The target is UPF0102 protein BN533_00655 from Phascolarctobacterium: MTEARQRLGKKGEDAACAYLERKGYVICRRNYRCRYGEIDIIAAKGGELSFVEVKTRRNLNFGLPRLAVTYAKQQKIRSAALFYLQQENRHQQMLSFDVIEILVEGNVARLHHLPHCF

The starting antibody Fv, with its heavy (H:) and light (L:) chains each numbered sequentially: VH: QVQLVQSGAEVKKPGSSVKVSCKASGYDFTRFYLSWVRQAPGQGLEWIGGITPILDTANYNAKFQGRVTITVDKSTTTAYMELSSLRSEDTAVYFCARTPAGKPPYGIAVWGQGTTVTVSS VL: DIQMTQSPSSLSASVGDRVTITCKASQSTNNYVAWYQQKPGKAPKFLIYADNDRASGVPDRFSGSGSGTDFTLTISSLQPEDFATYFCQQLYNNPYTFGQGTKLEIK

Predicted complex (target, then binder):
């Protein structure tokens, strides 16, 4: 169960990275961690630096509400992003905080990219 | 249209403080790094510091560390630069400025009109 | 700190001339260099980033080149409106320093 959940999460992140690359992003980091939090994907495109949270969910019911990134998680992601910008000396970038949702229905996964989500 | 509109000219005495405002319009204020740059009379340009509003965190030229505070009010899309312990050599025009949309951090494309600060005894 | 040294400090030229302004960094800028034009009493105007990425509305008579520590701004056929002061800026490391400026005057 824990190992299966880890494999689903890794497949979701791989799919999110592949999607972003198809859309012209360069992946700067995956699974960035620091003392303030973590960021699933850091990607760049055309002067934009995007901090991406990947959410994988199983569709239990038609019309299920979108997964929200909690306020606490949003603040941890923003704090980790600040630390990244300081370490990389890249404060002058246009920033985006995104969600990529991956909805799994049986053997089919659908991807929704929510740019500038938080 | 992207605009940065700054507060009016100030005349200050040595040892006092000045707070310059920069009202932004025409773009998503929270997403873009905003810089402060000054120019003393007949002199070149000097970068003071900047802030990314969504992160509410400033970084500074070490020359000004301890005397300058850069803040934002996201609800009014306004940035502020406060410079304390003023000296005569702080007499300058102070500009706020924003990086270009869609290009990496490579230049300051939108400038405020400038705010003249004169420090005299 | 990265020092940006421009040359010449001033230059006299005529309409139609080709002019070249150089900017030398004290250490690598990873090509994060911008050029600005400033007229008296006005805010600077962004011209060019690095390898000739012109800002919107900048005429093609303005071109940039360079790599490493040496950067050049060229105006191929000087126009009356081009008489101004020109600055380079490095954007690689804090503090984001400017060159001292090159004043371009009409002869």
């Amino acid at each position: 169960m824990t190992e299966a959940r880890q494999r689903l999460g890794k497949k979701g992140e791989d799919a999110a990275c592949a999607y972003l690359e198809r859309k012209g992003y360069v992946i700067c980091r995956r699974n960035y961690r620091c003392r303030y939090g973590e960021i699933d994907i850091i990607a760049a495109k055309g002067g934009e630096l995007s901090f991406v949270e990947v959410k994988t969910r199983r569709n239990l019911n038609f019309g299920l509400p979108r997964l929200a990134v909690t306020y606490a998680k949003q603040q941890k992601i923003r704090s980790a992003a600040l630390f990244y910008l300081q370490q990389e000396n890249r404060h002058q970038q246009m920033l985006s905080f995104d969600v990529i949702e991956i909805l799994v229905e049986g053997n089919v996964a659908r991807l929704h990219h929510l740019p500038h989500c938080f | 249209q992207v605009q940065l509109v700054q507060s009016g000219a100030e005349v200050k005495k040595p040892g006092s403080s000045v707070k310059v405002s920069c009202k932004a319009s025409g773009y998503d204020f929270t997403r873009f790094y905003l810089s402060w740059v000054r120019q003393a009379p007949g002199q070149g340009l000097e970068w003071i510091g900047g802030i990314t509003p969504i992160l509410d965190t400033a970084n500074y030229n070490a020359k000004f560390q301890g005397r300058v505070t850069i803040t934002v009010d996201k609800s009014t899309t306004t940035a502020y630069m406060e410079l304390s312990s003023l000296r005569s050599e702080d007499t300058a025009v102070y500009f706020c400025a924003r990086t270009p949309a869609g290009k990496p951090p490579y230049g300051i494309a939108v400038w405020g009109q400038g705010t003249t600060v004169t420090v005299s005894s | 700190d990265i020092q940006m040294t421009q040359s010449p400090s001033s230059l006299s030229a005529s309409v139609g001339d080709r002019v070249t302004i150089t900017c030398k960094a004290s250490q690598s800028t990873n090509n994060y260099v911008a050029w600005y034009q400033q007229k008296p009493g006005k805010a600077p105007k962004f011209l060019i980033y690095a390898d000739n990425d012109r800002a919107s509305g900048v005429p093609d008579r303005f071109s940039g080149s360079g790599s490493g520590t040496d950067f050049t701004l060229t105006i191929s056929s000087l126009q009356p409106e081009d008489f101004a002061t020109y600055f380079c800026q490095q954007l690689y490391n804090n503090p984001y320093t400017f060159g001292q400026g090159t004043k371009l005057e009409i002869k």

All the structures and binding outcomes here are computational predictions, not measurements.

## Step 1: H:P105E

Does the H:P105E variant bind more tightly than the starting design? No, it is predicted to bind less tightly. A rigid proline in CDR-H3 becomes a flexible, negatively charged glutamate. Neither version has a reliable position on the target, so contacts cannot explain the loss. The starting design remains the incumbent, the best so far.

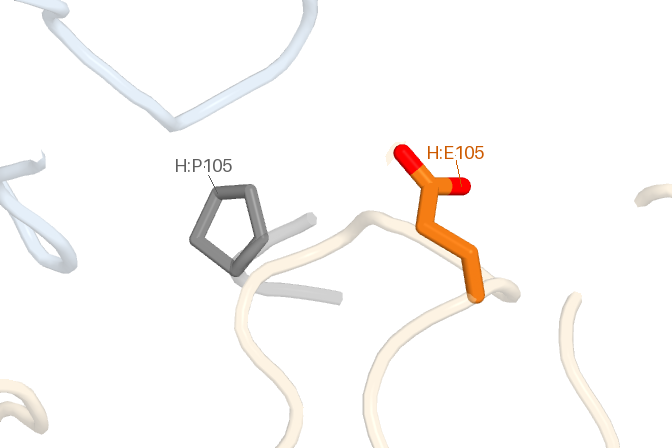
H:P105E, with the old binder overlaid on the new pose, the old side chain gray and the new orange; target residues, blue in close-ups, are too distant to appear. The close-ups each come from a single predicted structure, whose polar contacts are dashed; the discussion ignores those that don't recur across predictions.

## Step 2: H:T57K

Can we order H:T57K without worrying about losing binding? No, predicted binding drops. A long, positive lysine replaces a small threonine in CDR-H2, and the antibody's placement stays uncertain. We keep threonine.

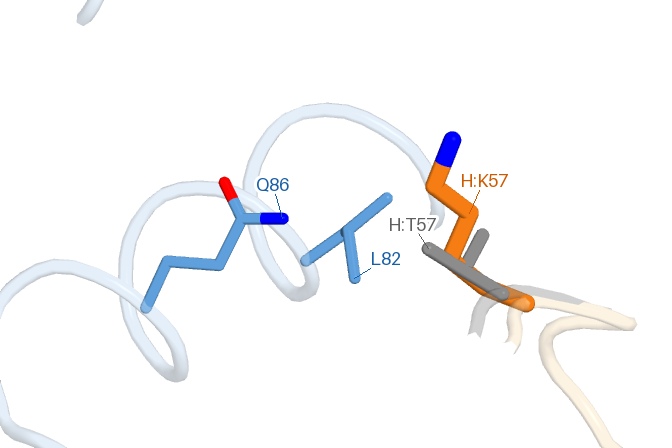
H:T57K with target L82 and Q86.

## Step 3: H:L55M

Is H:L55M a gain or a loss? Seemingly a loss, by the prediction. Methionine keeps this CDR-H2 position hydrophobic but is unbranched and more flexible. There is no dependable complex to show why that matters, and leucine stays.

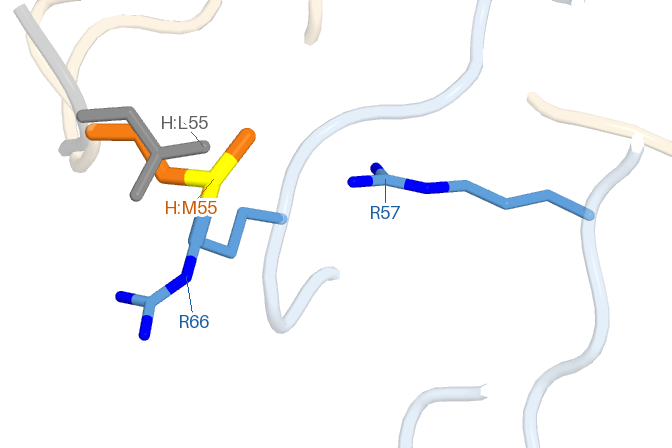
H:L55M with target R57 and R66, the old binder overlaid on the new pose.

## Step 4: H:A55's light-chain namesake, L:A55E

Is L:A55E good or bad for binding? Bad, as modelled. It adds size and negative charge to CDR-L2 without settling where the antibody sits. The incumbent stands.

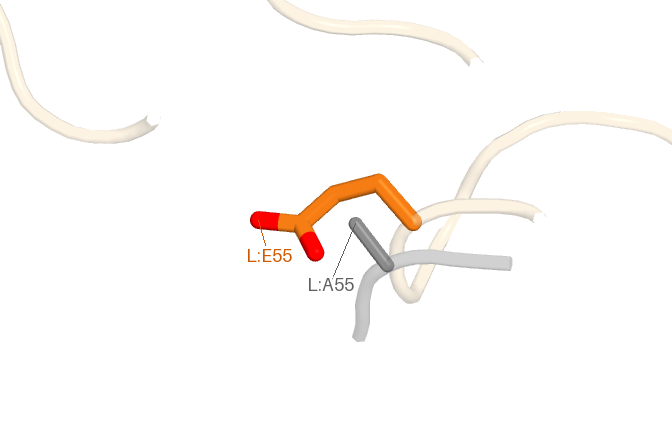
L:A55E, with no target residue near enough to draw.

## Step 5: H:T57I

How does H:T57I rate? Most likely harmful to predicted binding. Isoleucine keeps threonine's branched shape in CDR-H2 but gives up its hydroxyl. The pose is too uncertain to suggest a cause, and the substitution is dropped.

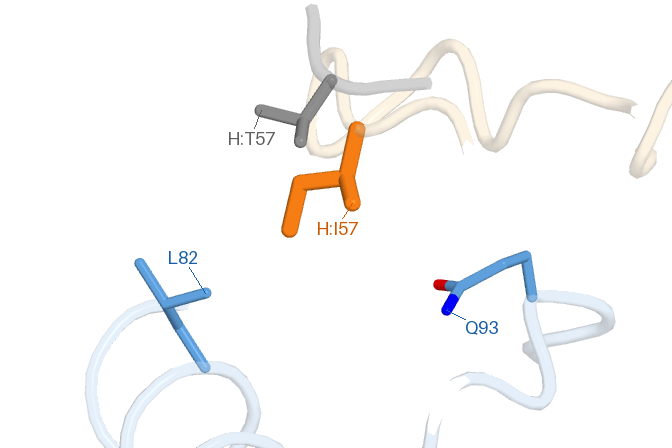
H:T57I with target L82 and Q93, the old binder overlaid on the new pose.

## Step 6: H:Y33T

Does the antibody attach better after H:Y33T? No, it is expected to attach less well. CDR-H1 trades a broad aromatic ring for a small polar group, with no trustworthy contacts before or after. Tyrosine stays.

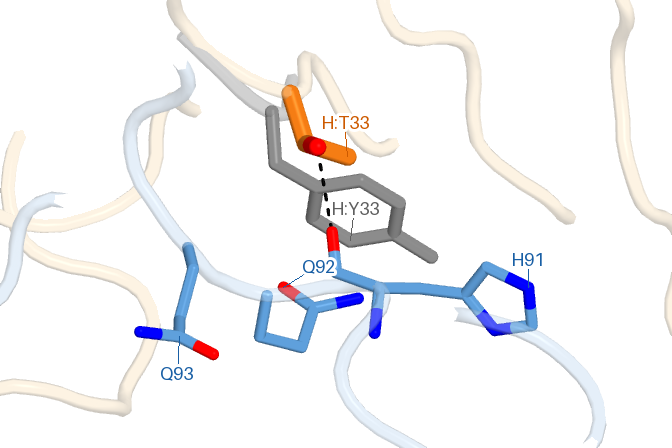
H:Y33T with target H91, Q92 and Q93.

## Step 7: H:Y33S

Does H:Y33S bind more tightly than the incumbent? No, computed binding is weaker. Serine keeps a hydroxyl but has little of tyrosine's reach or surface. Again no clear binding mode emerges, and the incumbent holds.

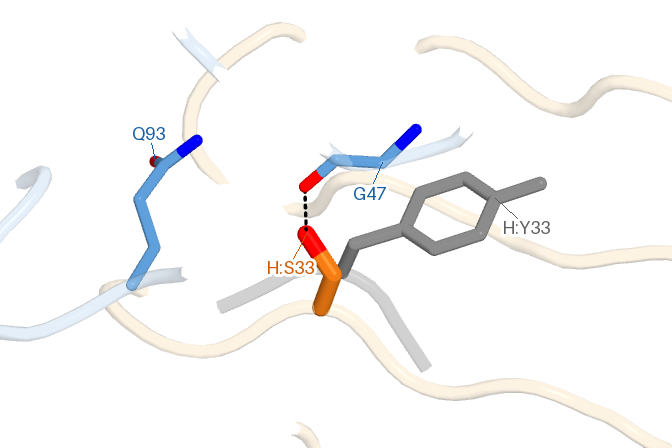
H:Y33S with target G47 and Q93, the old binder overlaid on the new pose.

## Step 8: H:Y33R

Can we make H:Y33R without losing binding? No, binding is predicted to fall, so tyrosine stays. Arginine is large, so bulk alone seems insufficient. All three replacements remove the aromatic ring, which may be what counts, though there is no reliable pose to check.

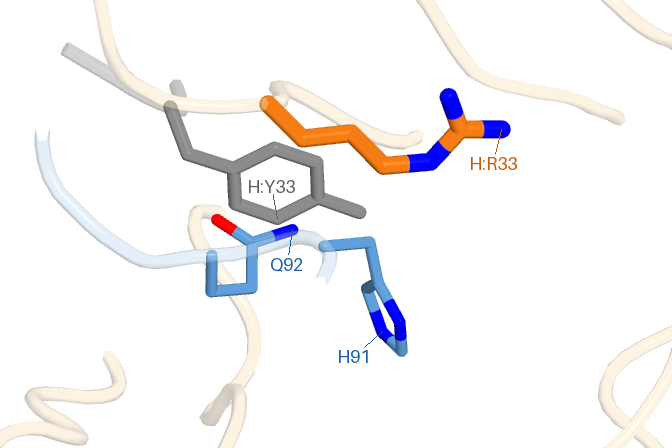
H:Y33R with target H91 and Q92.

## Step 9: H:T52Q

Is H:T52Q a gain or a loss? Seemingly a large gain in predicted binding. With threonine at this CDR-H2 position, the antibody has no well-defined placement. With glutamine it has one: H:Q52 hydrogen-bonds to the backbone of target H91 and Q93 and rests against target L95.

Loops often leave backbone groups free for a partner, and glutamine's amide can both donate and accept hydrogen bonds. It plausibly reaches groups on this target loop that the shorter threonine cannot. This variant becomes the incumbent.

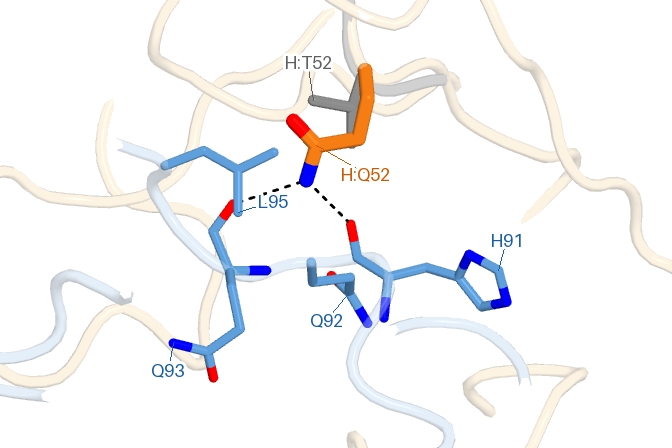
H:T52Q with target H91, Q92, Q93 and L95.

## Step 10: H:T57F

Good or bad for binding: H:T57F? Good, the prediction says. Both threonine and phenylalanine contact target L82, on a helix, but the ring probably offers that leucine a broader nonpolar face. Nearby, H:I54 also gains contact with target L95, so part of the benefit may be indirect. The incumbent now carries H:T52Q and H:T57F.

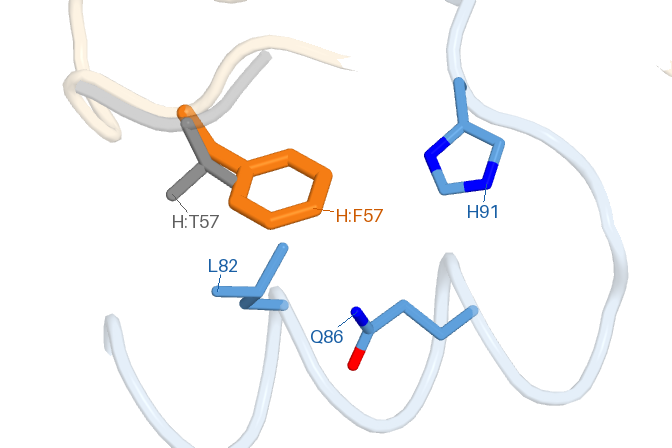
H:T57F with target L82, Q86 and H91.

## Step 11: H:N59D

How should we rate H:N59D? Most likely harmful to modelled binding. In CDR-H2, H:N59 lies against target H91, and aspartate keeps that contact while adding a hydrogen bond. L:Y96 also gains a hydrogen bond to target H91 and H:F57 meets target Q86, while L:L91 stops packing against target Q92.

These contacts do not readily explain the loss. One possibility is that shielding a charge from water costs more than the new bonds repay. Asparagine stays.

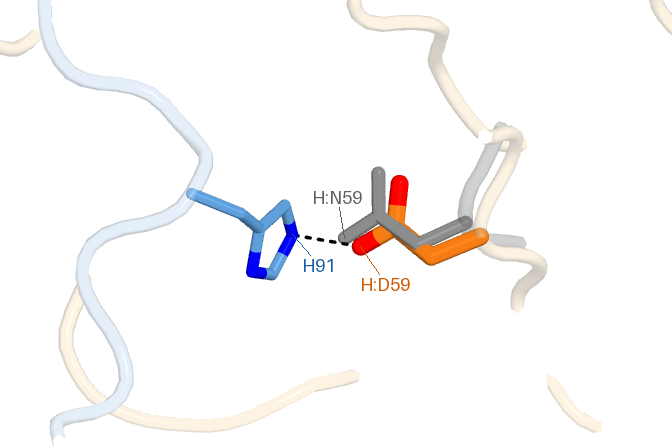
H:N59D with target H91.

## Step 12: H:F57I

Does the antibody attach better after H:F57I? No, it is predicted to attach far less well. Isoleucine touches target L82 just as phenylalanine does, so the contact partner alone explains nothing. Hydrophobicity is apparently not enough, and the ring's size or flat shape may matter. We keep phenylalanine.

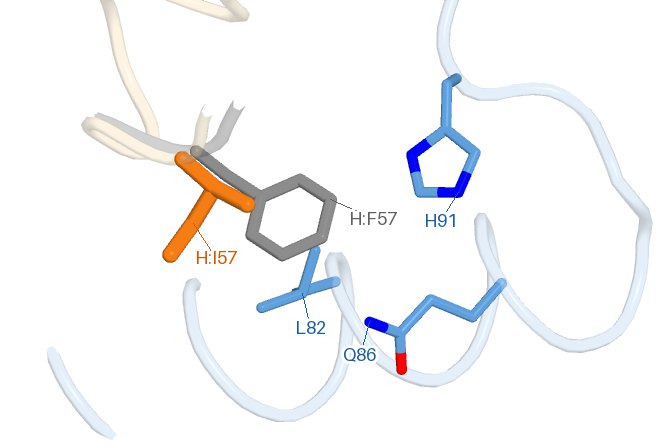
H:F57I with target L82, Q86 and H91.

## Step 13: H:G102Y

Does H:G102Y bind more tightly than the incumbent? No, far less tightly, as computed. This CDR-H3 glycine only grazes target G47, and the much larger tyrosine does no more. Meanwhile, L:L91 loses its packing against target Q92. The loop may need glycine's small size or backbone freedom, and the incumbent retains it.

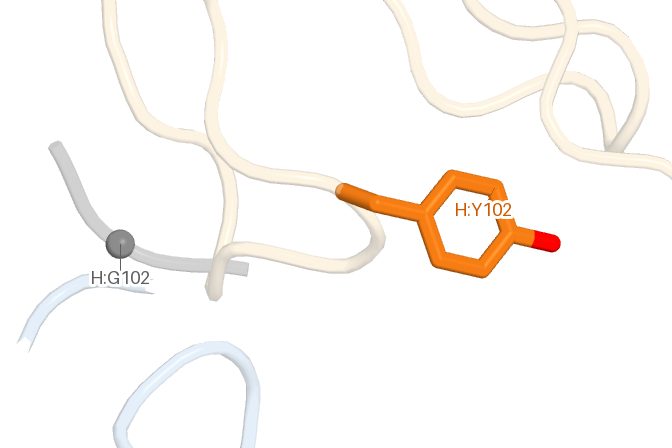
H:G102Y, with the old binder overlaid on the new pose and no target residue near enough to draw.

## Step 14: H:F57E

Can we order H:F57E and expect binding to hold? No, predicted binding drops sharply. Glutamate still meets target L82, but a carboxylate is probably a poor substitute for a ring beside a leucine. The packing between L:L91 and target Q92 disappears too. The incumbent is unchanged.

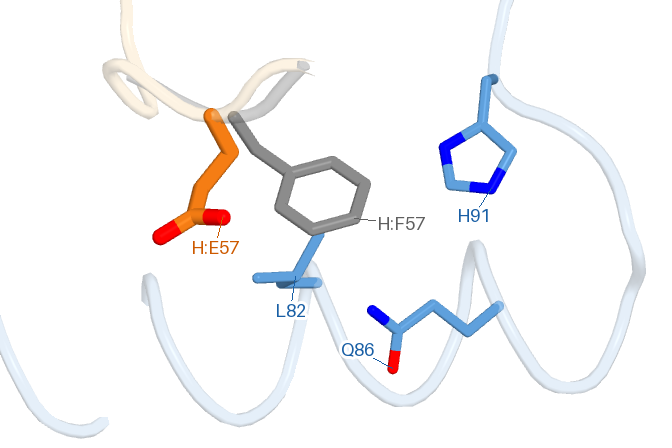
H:F57E with target L82, Q86 and H91.

## Step 15: H:Q52I

Would H:Q52I be a gain or a loss? Seemingly a loss in modelled binding. Isoleucine leans on target H91, but gives up glutamine's hydrogen bonds to the target backbone and its contact with target L95.

Other contacts shift as well. H:I54 leaves target L95, and L:Y92 swaps its backbone hydrogen bond to target N89 for packing. H:R31 trades its hydrogen bond to target H116 for one to the backbone of target L95, while H:D28 takes over bonding to H116. These rearrangements apparently fail to compensate, so glutamine stays.

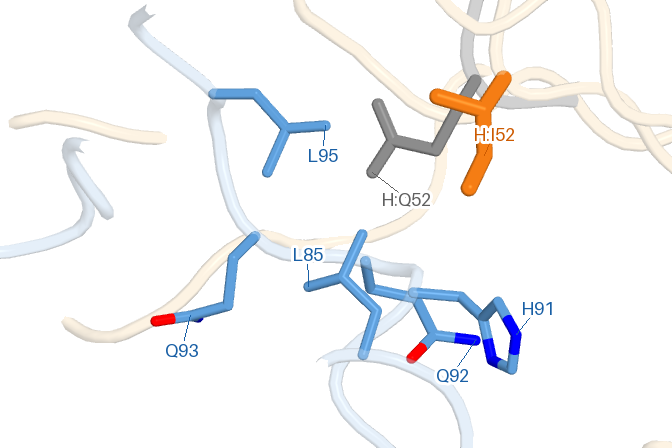
H:Q52I with target L85, H91, Q92, Q93 and L95.

## Step 16: H:Q52L

Is H:Q52L good or bad for binding? Very bad, by the prediction. Leucine is close to glutamine in size, but its side chain cannot hydrogen-bond to the backbone of target H91 and Q93, and the antibody no longer has a reliable placement. Together with the isoleucine result, this suggests that the amide matters more than filling the space. The incumbent stands.

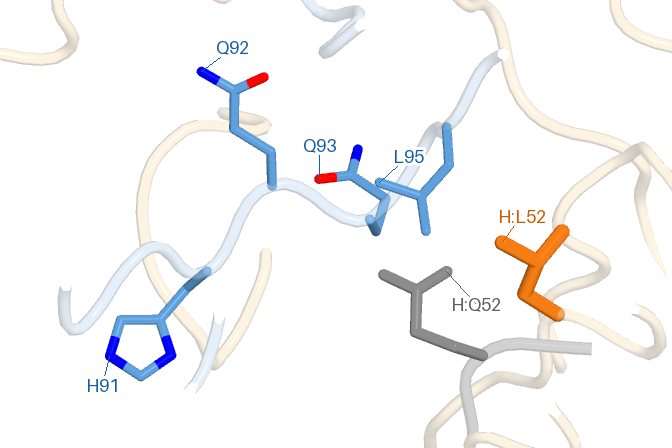
H:Q52L with target H91, Q92, Q93 and L95.

## What this target wants

The best design carries H:T52Q and H:T57F and is predicted to bind far better than the start: VH: QVQLVQSGAEVKKPGSSVKVSCKASGYDFTRFYLSWVRQAPGQGLEWIGGIQPILDFANYNAKFQGRVTITVDKSTTTAYMELSSLRSEDTAVYFCARTPAGKPPYGIAVWGQGTTVTVSS VL: DIQMTQSPSSLSASVGDRVTITCKASQSTNNYVAWYQQKPGKAPKFLIYADNDRASGVPDRFSGSGSGTDFTLTISSLQPEDFATYFCQQLYNNPYTFGQGTKLEIK

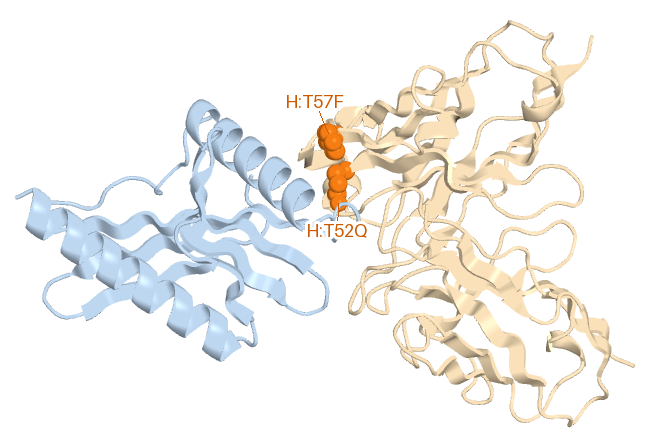
The final complex, with the target pale blue, the binder pale orange and the side chains that differ from the start as orange spheres.

The modelled interface is only moderately certain, but the predictions favor a binder that pairs hydrogen bonds to the target's N89 to M94 loop with nonpolar cover for the patch beside it.

On the loop, they favor glutamine at H:52, bonding to the backbone of target H91 and Q93. H:Y33 lies against target H91 and Q92, H:N59 against H91, and H:F32 against M94. The light chain adds hydrogen bonds from L:Y32 to target R90, from L:N93 and the L:Y92 backbone to target N89, and from the L:L91 backbone to target Q92, although none of these light-chain positions is varied here.

On the patch, they favor an aromatic ring at H:57 against target L82. H:I54 and H:L55 cover target L95 and F97, with H:L55 also reaching target R78 and L82. H:R31, also untested, supplies a salt bridge to target E48 and hydrogen bonds to target H116 and the L95 backbone.

The predictions argue against aliphatic side chains at H:52, isoleucine or glutamate at H:57, a negative charge at H:59 and a bulky ring at H:102. More tentatively, since those steps lack a reliable pose, they favor leaving H:Y33, H:L55, H:P105 and L:A55 as they are.